# Fitting a minibinder to a Pseudomonas carrier domain

This site posed a mixed chemical problem. Leucine and phenylalanine side chains lay among serines and negatively charged aspartates, so a binder had to cover a greasy surface without stranding the polar groups beside it away from water. The target was a carrier domain-containing protein from Pseudomonas, possibly just one domain of it.

Target sequence: MPVTREDIVDVIRKAKAIEAPDRLRPELSITEQGVDSLGLFSIVLAVQDAYGITNNDAEVDQLQTLDDLVAYANTHSA

Starting 72-residue minibinder: SNLSPGERAREARKRRMKDGLFAQGDAVQAEMKAVRADYKRYSKAERDRIVKALDKQLIVIVPQIRAVDKMP

All structures and outcomes below were predicted by computation, and none was measured experimentally. The binder approached the site with two helices, and each design was made by mutating the best design so far.

## 1. F22W

Binder F22, on helix 1, rested against target L38 and F41. With F22W, the binder was predicted to outperform the starting design. Tryptophan kept both contacts and also reached target L45, so its larger ring probably covered more of the hydrophobic patch. The mutation was carried forward.

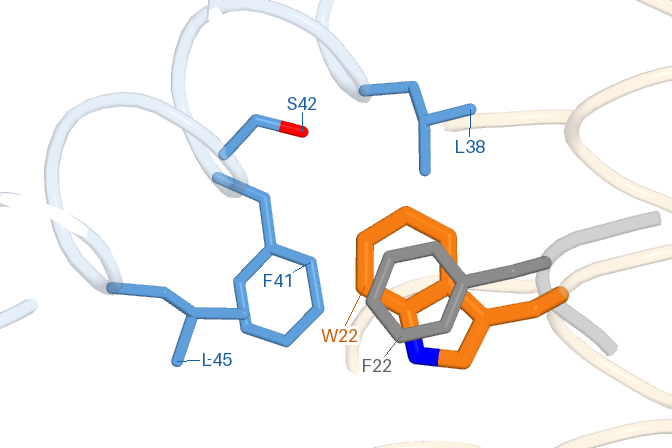
F22W is shown with target L38, F41, S42 and L45, with the old side chain gray, the new one orange and target residues blue. Only one of the repeated predictions is pictured each time, with dashes for its possible hydrogen bonds; the discussion ignores those that don't recur across predictions.

## 2. I59Y + V62I + K70V

On helix 2, I59 grazed target S37, V62 lay against target L38 and F41, and K70 formed a salt bridge with target D57. Introducing these mutations lowered predicted binding, and they were dropped. Y59 and I62 both pressed on S37, but the salt bridge vanished and binder D55 no longer packed against target D36 and S37. Either crowding or the lost charge pair could have been responsible.

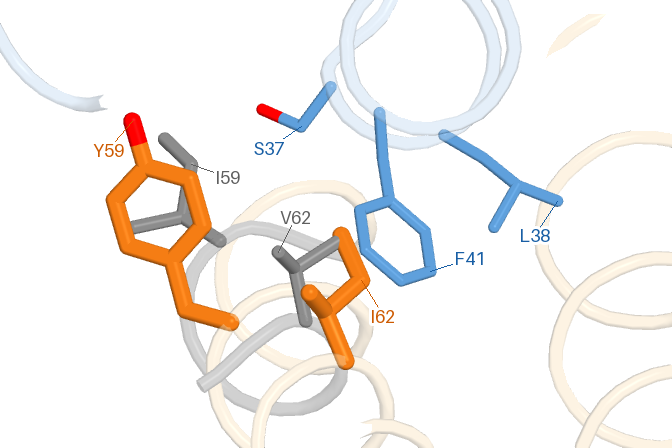
V62I and I59Y are shown with target S37, L38 and F41.

## 3. I65V + D69N

Binder I65 touched target F41, while D69 had no lasting partner. The pair produced far weaker predicted binding and was discarded. The binder could not be placed reliably, leaving its contacts unknown. Trimming a methyl group beside F41 may have mattered, as may removing the charge at position 69.

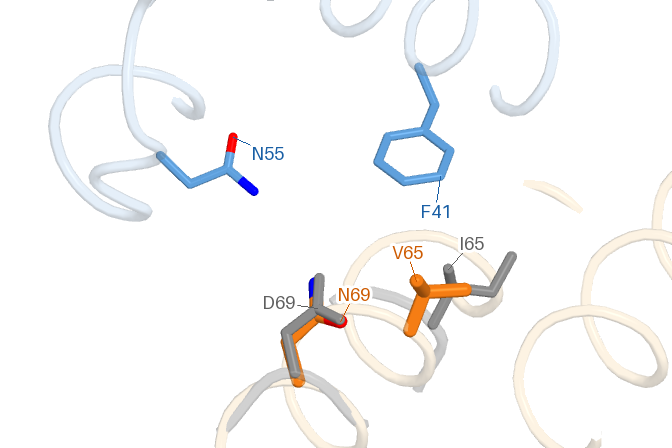
I65V and D69N are overlaid on the earlier pose, with target F41 and N55.

## 4. K33A + A34R + Y39K

Binder K33 and A34 sat on helix 1 and Y39 in a loop, all without persistent target contact. This design was predicted to outperform the best design so far, and all three mutations were kept. The new residues did not engage the target either, so contacts did not explain the gain.

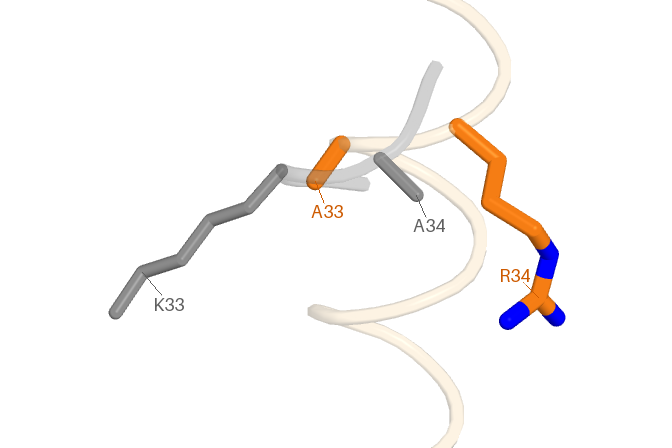
K33A and A34R are shown, with no target residue near enough to draw.

## 5. A53E + P63A

Neither A53 nor P63, both on helix 2, consistently touched the target. Introducing the pair raised predicted binding, and both were carried forward. The replacements made no lasting contact themselves, but binder R66 gained a salt bridge to target D57 alongside its existing one to D61. Proline disrupts helical hydrogen bonding, so its removal may have repositioned R66, although neither mutation was tried alone.

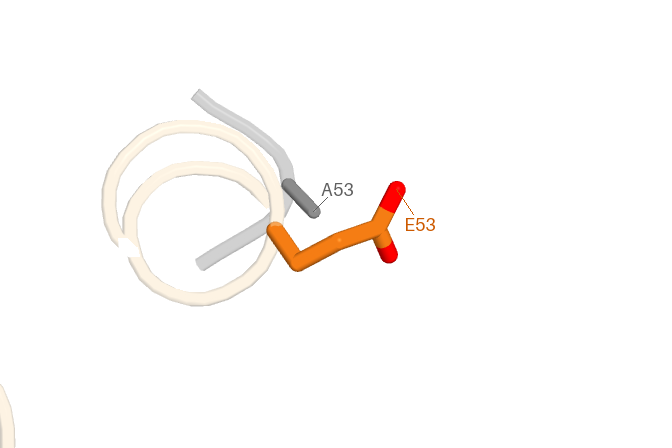
A53E is shown, with no target residue within drawing range.

## 6. D55E

Binder D55, on helix 2, hydrogen-bonded to target S37, including its backbone, while sitting close to the like-charged target D36. D55E produced much weaker modelled binding and was rejected. No dependable bound structure emerged. Glutamate keeps the charge but adds a methylene, which suggested that the hydrogen bonds depended on aspartate's shorter reach.

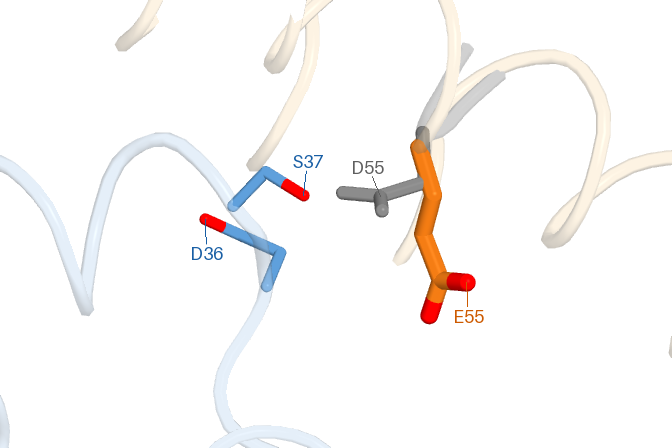
D55E is overlaid on the earlier pose, with target D36 and S37.

## 7. L58E

Binder L58, on helix 2, nestled against target D36 and L38. With L58E, the binder was predicted to fall far below the best design so far, so leucine stayed. The bound arrangement was uncertain, but a carboxylate here would probably repel D36 and give L38 a poor packing partner.

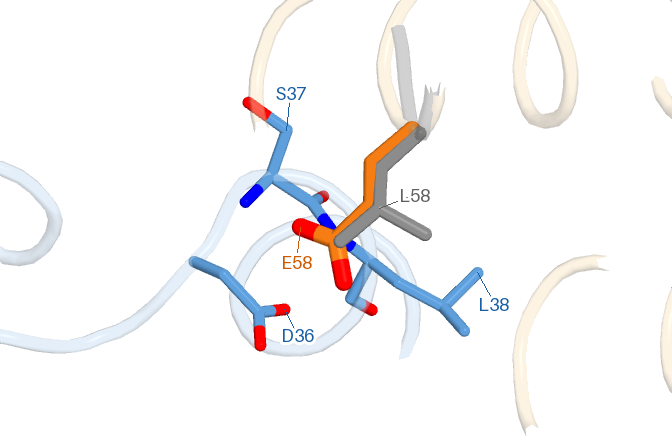
L58E is superimposed on the earlier pose, beside target D36, S37 and L38.

## 8. Q29T + L58E

Binder Q29, on helix 1, hydrogen-bonded to target D36 and, like L58, touched target D36 and L38. Introducing both mutations sharply lowered predicted binding, and neither was kept. The binder shifted: E58 hydrogen-bonded to target S37, T29 only brushed L38, and binder R66 lost its bridge to target D57. The new hydrogen bond apparently could not repay these losses, though L58E had already been very costly alone.

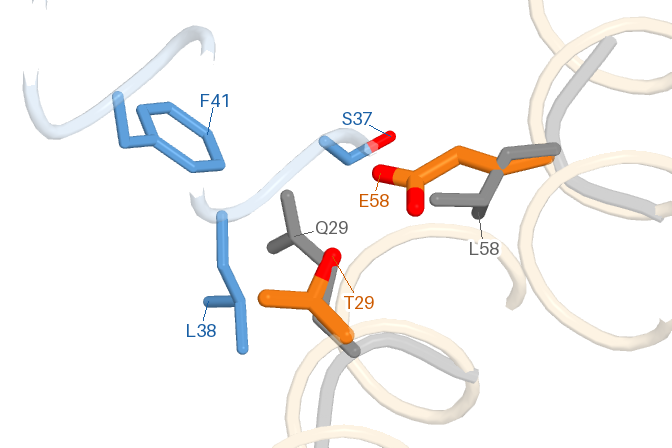
L58E and Q29T are shown with target S37, L38 and F41, with the old binder laid onto the new pose.

## 9. V62L + R66K + K70I

Binder V62 met target L38 and F41, R66 lay on F41 and bridged target D57 and D61, and K70 also paired with D57. The combination produced far weaker predicted binding and was set aside. No trustworthy placement was found. Isoleucine cannot form a salt bridge, lysine spans two carboxylates less readily than arginine, and leucine is bulkier than valine, so any of them might have contributed.

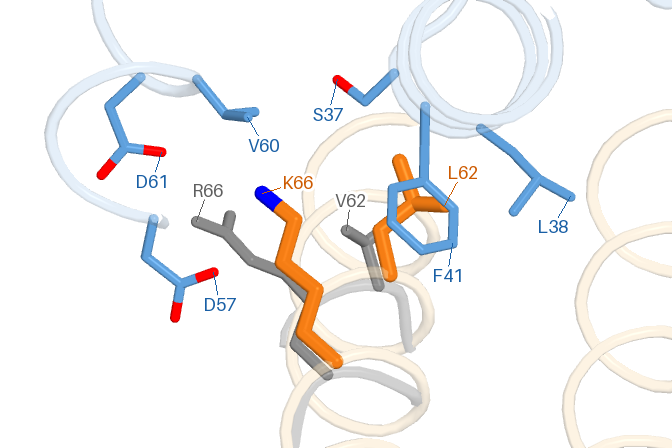
V62L and R66K are overlaid on the earlier pose, with target S37, L38, F41, D57, V60 and D61.

## 10. M32K + L58A

Binder M32, on helix 1, leaned on target D36, and L58 on target D36 and L38. This design was predicted to trail the best design so far by a wide margin and was dropped. Its contacts could not be established. Lysine might in principle pair with D36, but both mutations probably sacrificed nonpolar packing.

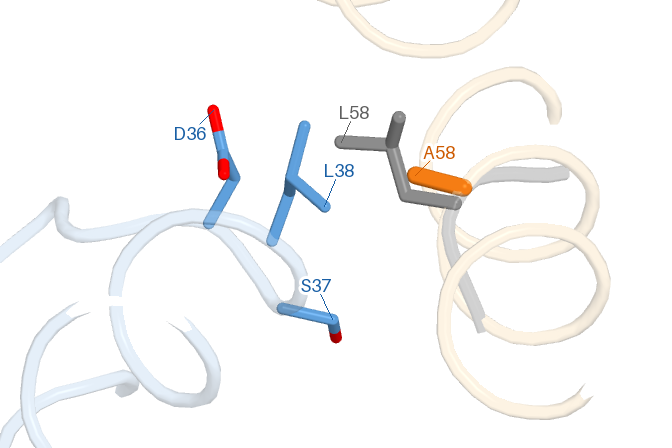
L58A is placed on the earlier pose, with target D36, S37 and L38.

## 11. W22H

By this point, binder W22 covered target L38, F41, S42 and L45. Introducing histidine greatly reduced predicted binding, so tryptophan remained. The complex was poorly defined. Histidine is smaller and more polar than phenylalanine or tryptophan, and the three together suggested that this position rewarded a broad hydrophobic ring.

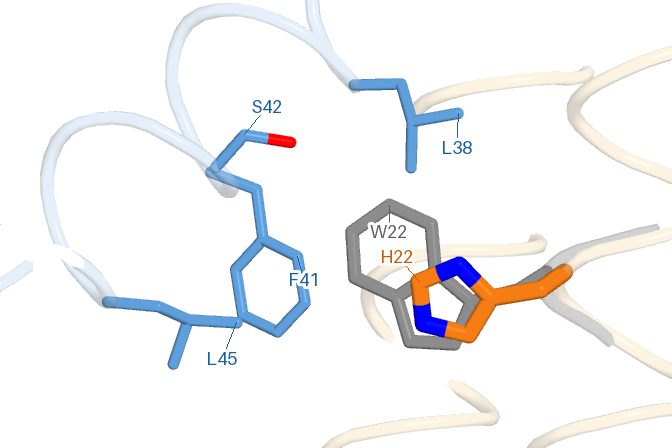
W22H is overlaid on the earlier pose, with target L38, F41, S42 and L45.

## 12. V62S

Binder V62 sat against the nonpolar side chains of target L38 and F41. V62S produced much weaker computed binding and was not retained. No reliable binding mode appeared. Serine probably left this space underfilled while bringing a hydroxyl up to a greasy surface.

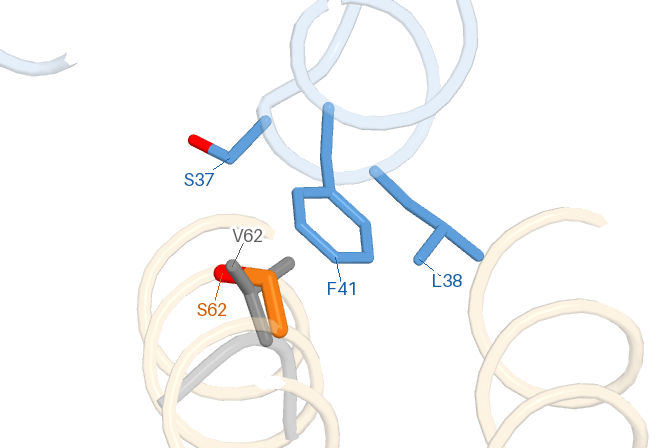
V62S is superimposed on the earlier pose, beside target S37, L38 and F41.

## 13. Q29R + V62N

Binder Q29 supplied a hydrogen bond to target D36, and V62 contacted target L38 and F41. This design was predicted to underperform the best design so far and was discarded.

R29 formed a salt bridge with D36, while N62 hydrogen-bonded to the backbone of target S37 and still touched F41. However, position 62 lost L38, and binder M32 lost D36. The new polar bonds may have partly offset the lost packing, which would fit a milder decline than with V62S.

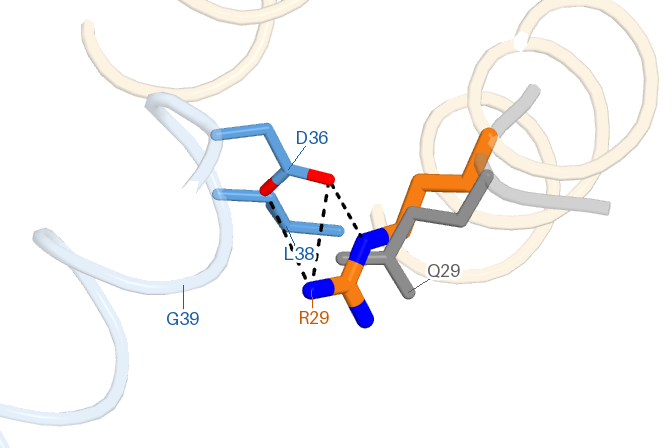
Q29R is shown with target D36, L38 and G39.

## 14. Q29M + R36T

Binder Q29 hydrogen-bonded to target D36, whereas binder R36, further along helix 1, only skimmed target G34. Introducing the pair lowered expected binding steeply, and both were dropped. The binder's position was unresolved. Methionine cannot donate glutamine's hydrogen bond, a plausible cause, though R36T could have shared the blame.

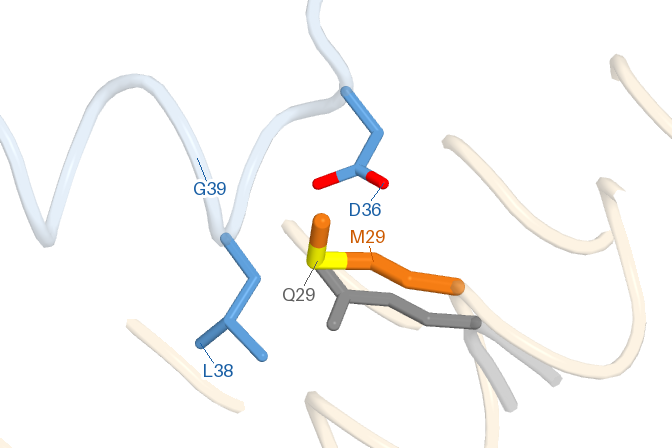
Q29M is overlaid on the earlier pose, with target D36, L38 and G39.

## 15. D55N + I65A

Binder D55 held target S37 through hydrogen bonds, and I65 adjoined target F41. The mutations produced far weaker predicted binding and were rejected. No convincing complex resulted. Asparagine removed the like charge near target D36 but may have accepted hydrogen bonds less well, while alanine probably fell short of F41. These effects could not be separated.

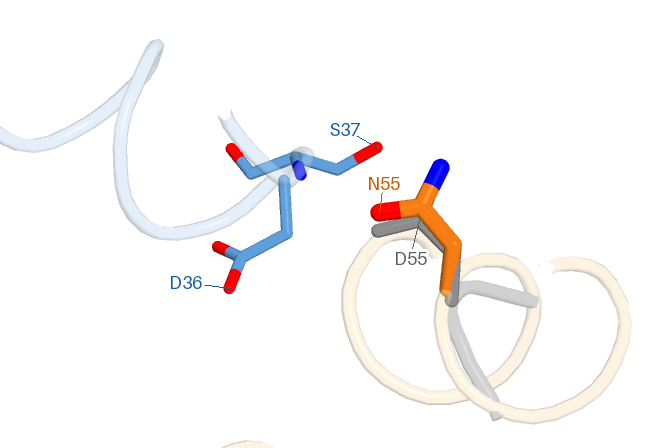
D55N is placed on the earlier pose, with target D36 and S37.

## 16. D55S + I65Y + R66P

Binder D55 bonded to target S37, I65 and R66 shared target F41, and R66 paired with target D57 and D61. The design was predicted to perform far worse than the best design so far and was abandoned. Its placement was unreliable. Proline would remove the salt bridges and could distort helix 2, while the shorter serine and bulkier tyrosine may also have fitted poorly.

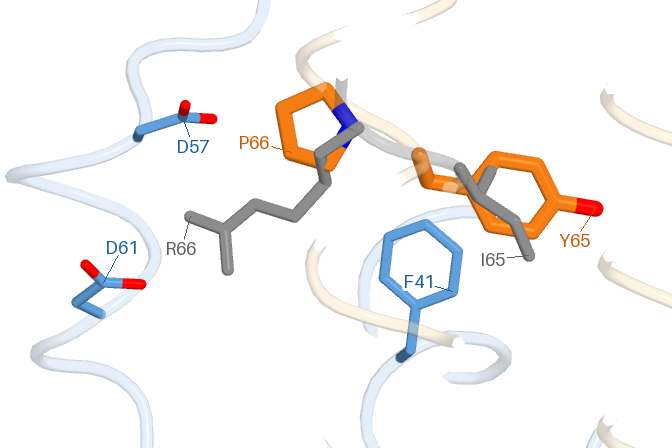
R66P and I65Y are overlaid on the earlier pose, with target F41, D57 and D61.

## 17. L58K

Binder L58 touched both the acidic D36 and the nonpolar L38 of the target. Introducing lysine cut predicted binding severely, and leucine was retained. No clear bound geometry emerged. Since both charges had fared poorly here, the position probably depended on hydrophobic fit more than on attraction to D36.

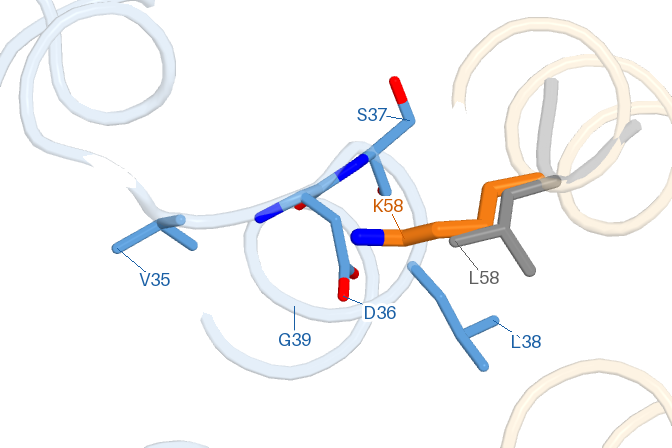
L58K is superimposed on the earlier pose, beside target V35, D36, S37, L38 and G39.

## 18. D55L + L58A + I59A

Binder D55 hydrogen-bonded to target S37, L58 rested on target D36 and L38, and I59 lightly touched S37. Together the mutations produced much weaker modelled binding and were discarded. Contacts could not be assigned, but this stretch of helix 2 had probably lost both its side-chain hydrogen bonds and much of its packing.

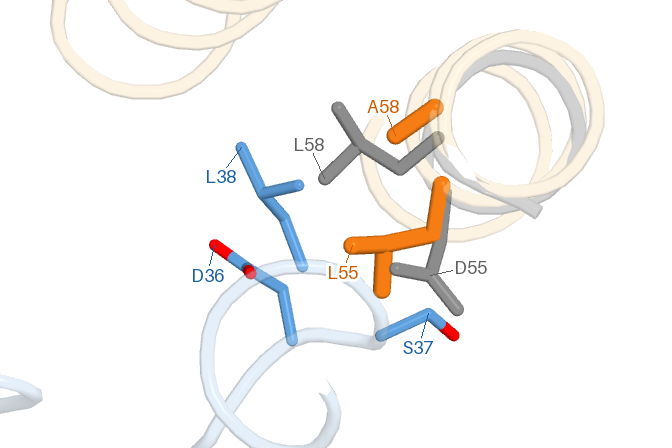
D55L and L58A are overlaid on the earlier pose, with target D36, S37 and L38.

## 19. Q29V + D55E

Binder Q29 and D55 hydrogen-bonded to target D36 and S37, respectively. With both replaced, the binder was predicted to lag far behind the best design so far, which stayed unchanged. It could not be docked with confidence. Valine lacks glutamine's amide, but D55E had been very damaging alone, so the cost of Q29V remained unknown.

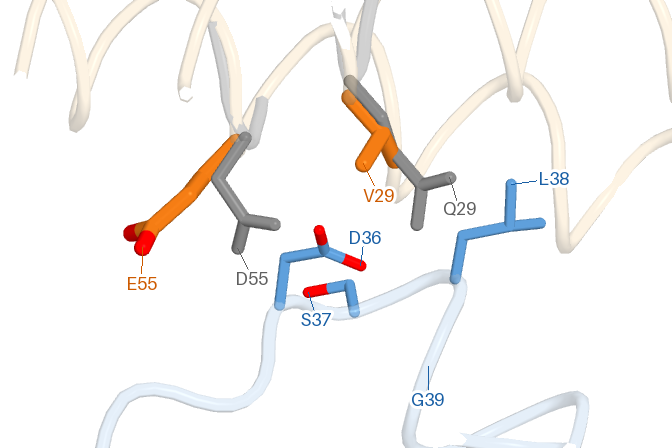
D55E and Q29V are placed on the earlier pose, with target D36, S37, L38 and G39.

## What this target wanted from a binder

The best overall was design 5, carrying F22W + K33A + A34R + Y39K + A53E + P63A. It was predicted to bind far better than the starting design, and its interface was modelled with confidence.

Final sequence: SNLSPGERAREARKRRMKDGLWAQGDAVQAEMARVRADKKRYSKAERDRIVKELDKQLIVIVAQIRAVDKMP

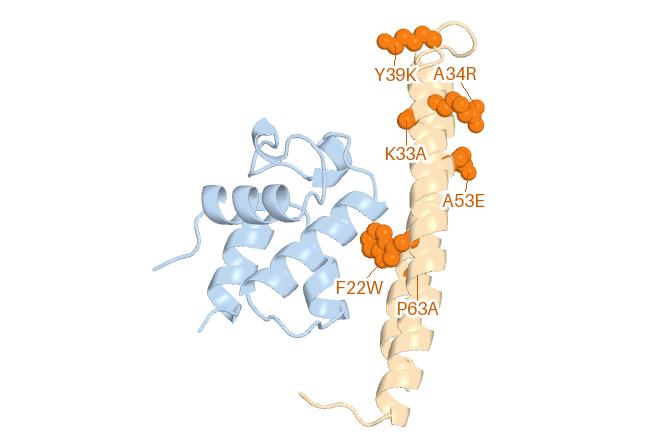
The whole final complex is shown with the target pale blue, the binder pale orange and side chains that differ from the start as orange spheres.

The predictions favored a hydrophobic cover for target L38 and F41: a large aromatic ring at binder position 22 that extended to target L45, leucine at 58, valine at 62 and, less certainly, isoleucine at 65.

Around that core, they favored well-placed polar groups. Binder D55 hydrogen-bonded to target S37 despite the neighboring negative charge, and binder Q29 bonded to target D36, which binder M32 also covered. Binder R66 bridged target D57 and D61, with binder K70 joining it at D57. Positions 29, 32, 65, 66 and 70 were mutated only in combinations, so their individual importance remained an inference.

The predictions argued against a charge at binder position 58, a small polar residue at 22 or 62, and a longer acid at 55. Designs that gave up packing or salt bridges also fared poorly, even when they gained new polar bonds. Apart from F22W, the favored mutations lay away from direct contact, which suggested that the binder's scaffold deserved attention too.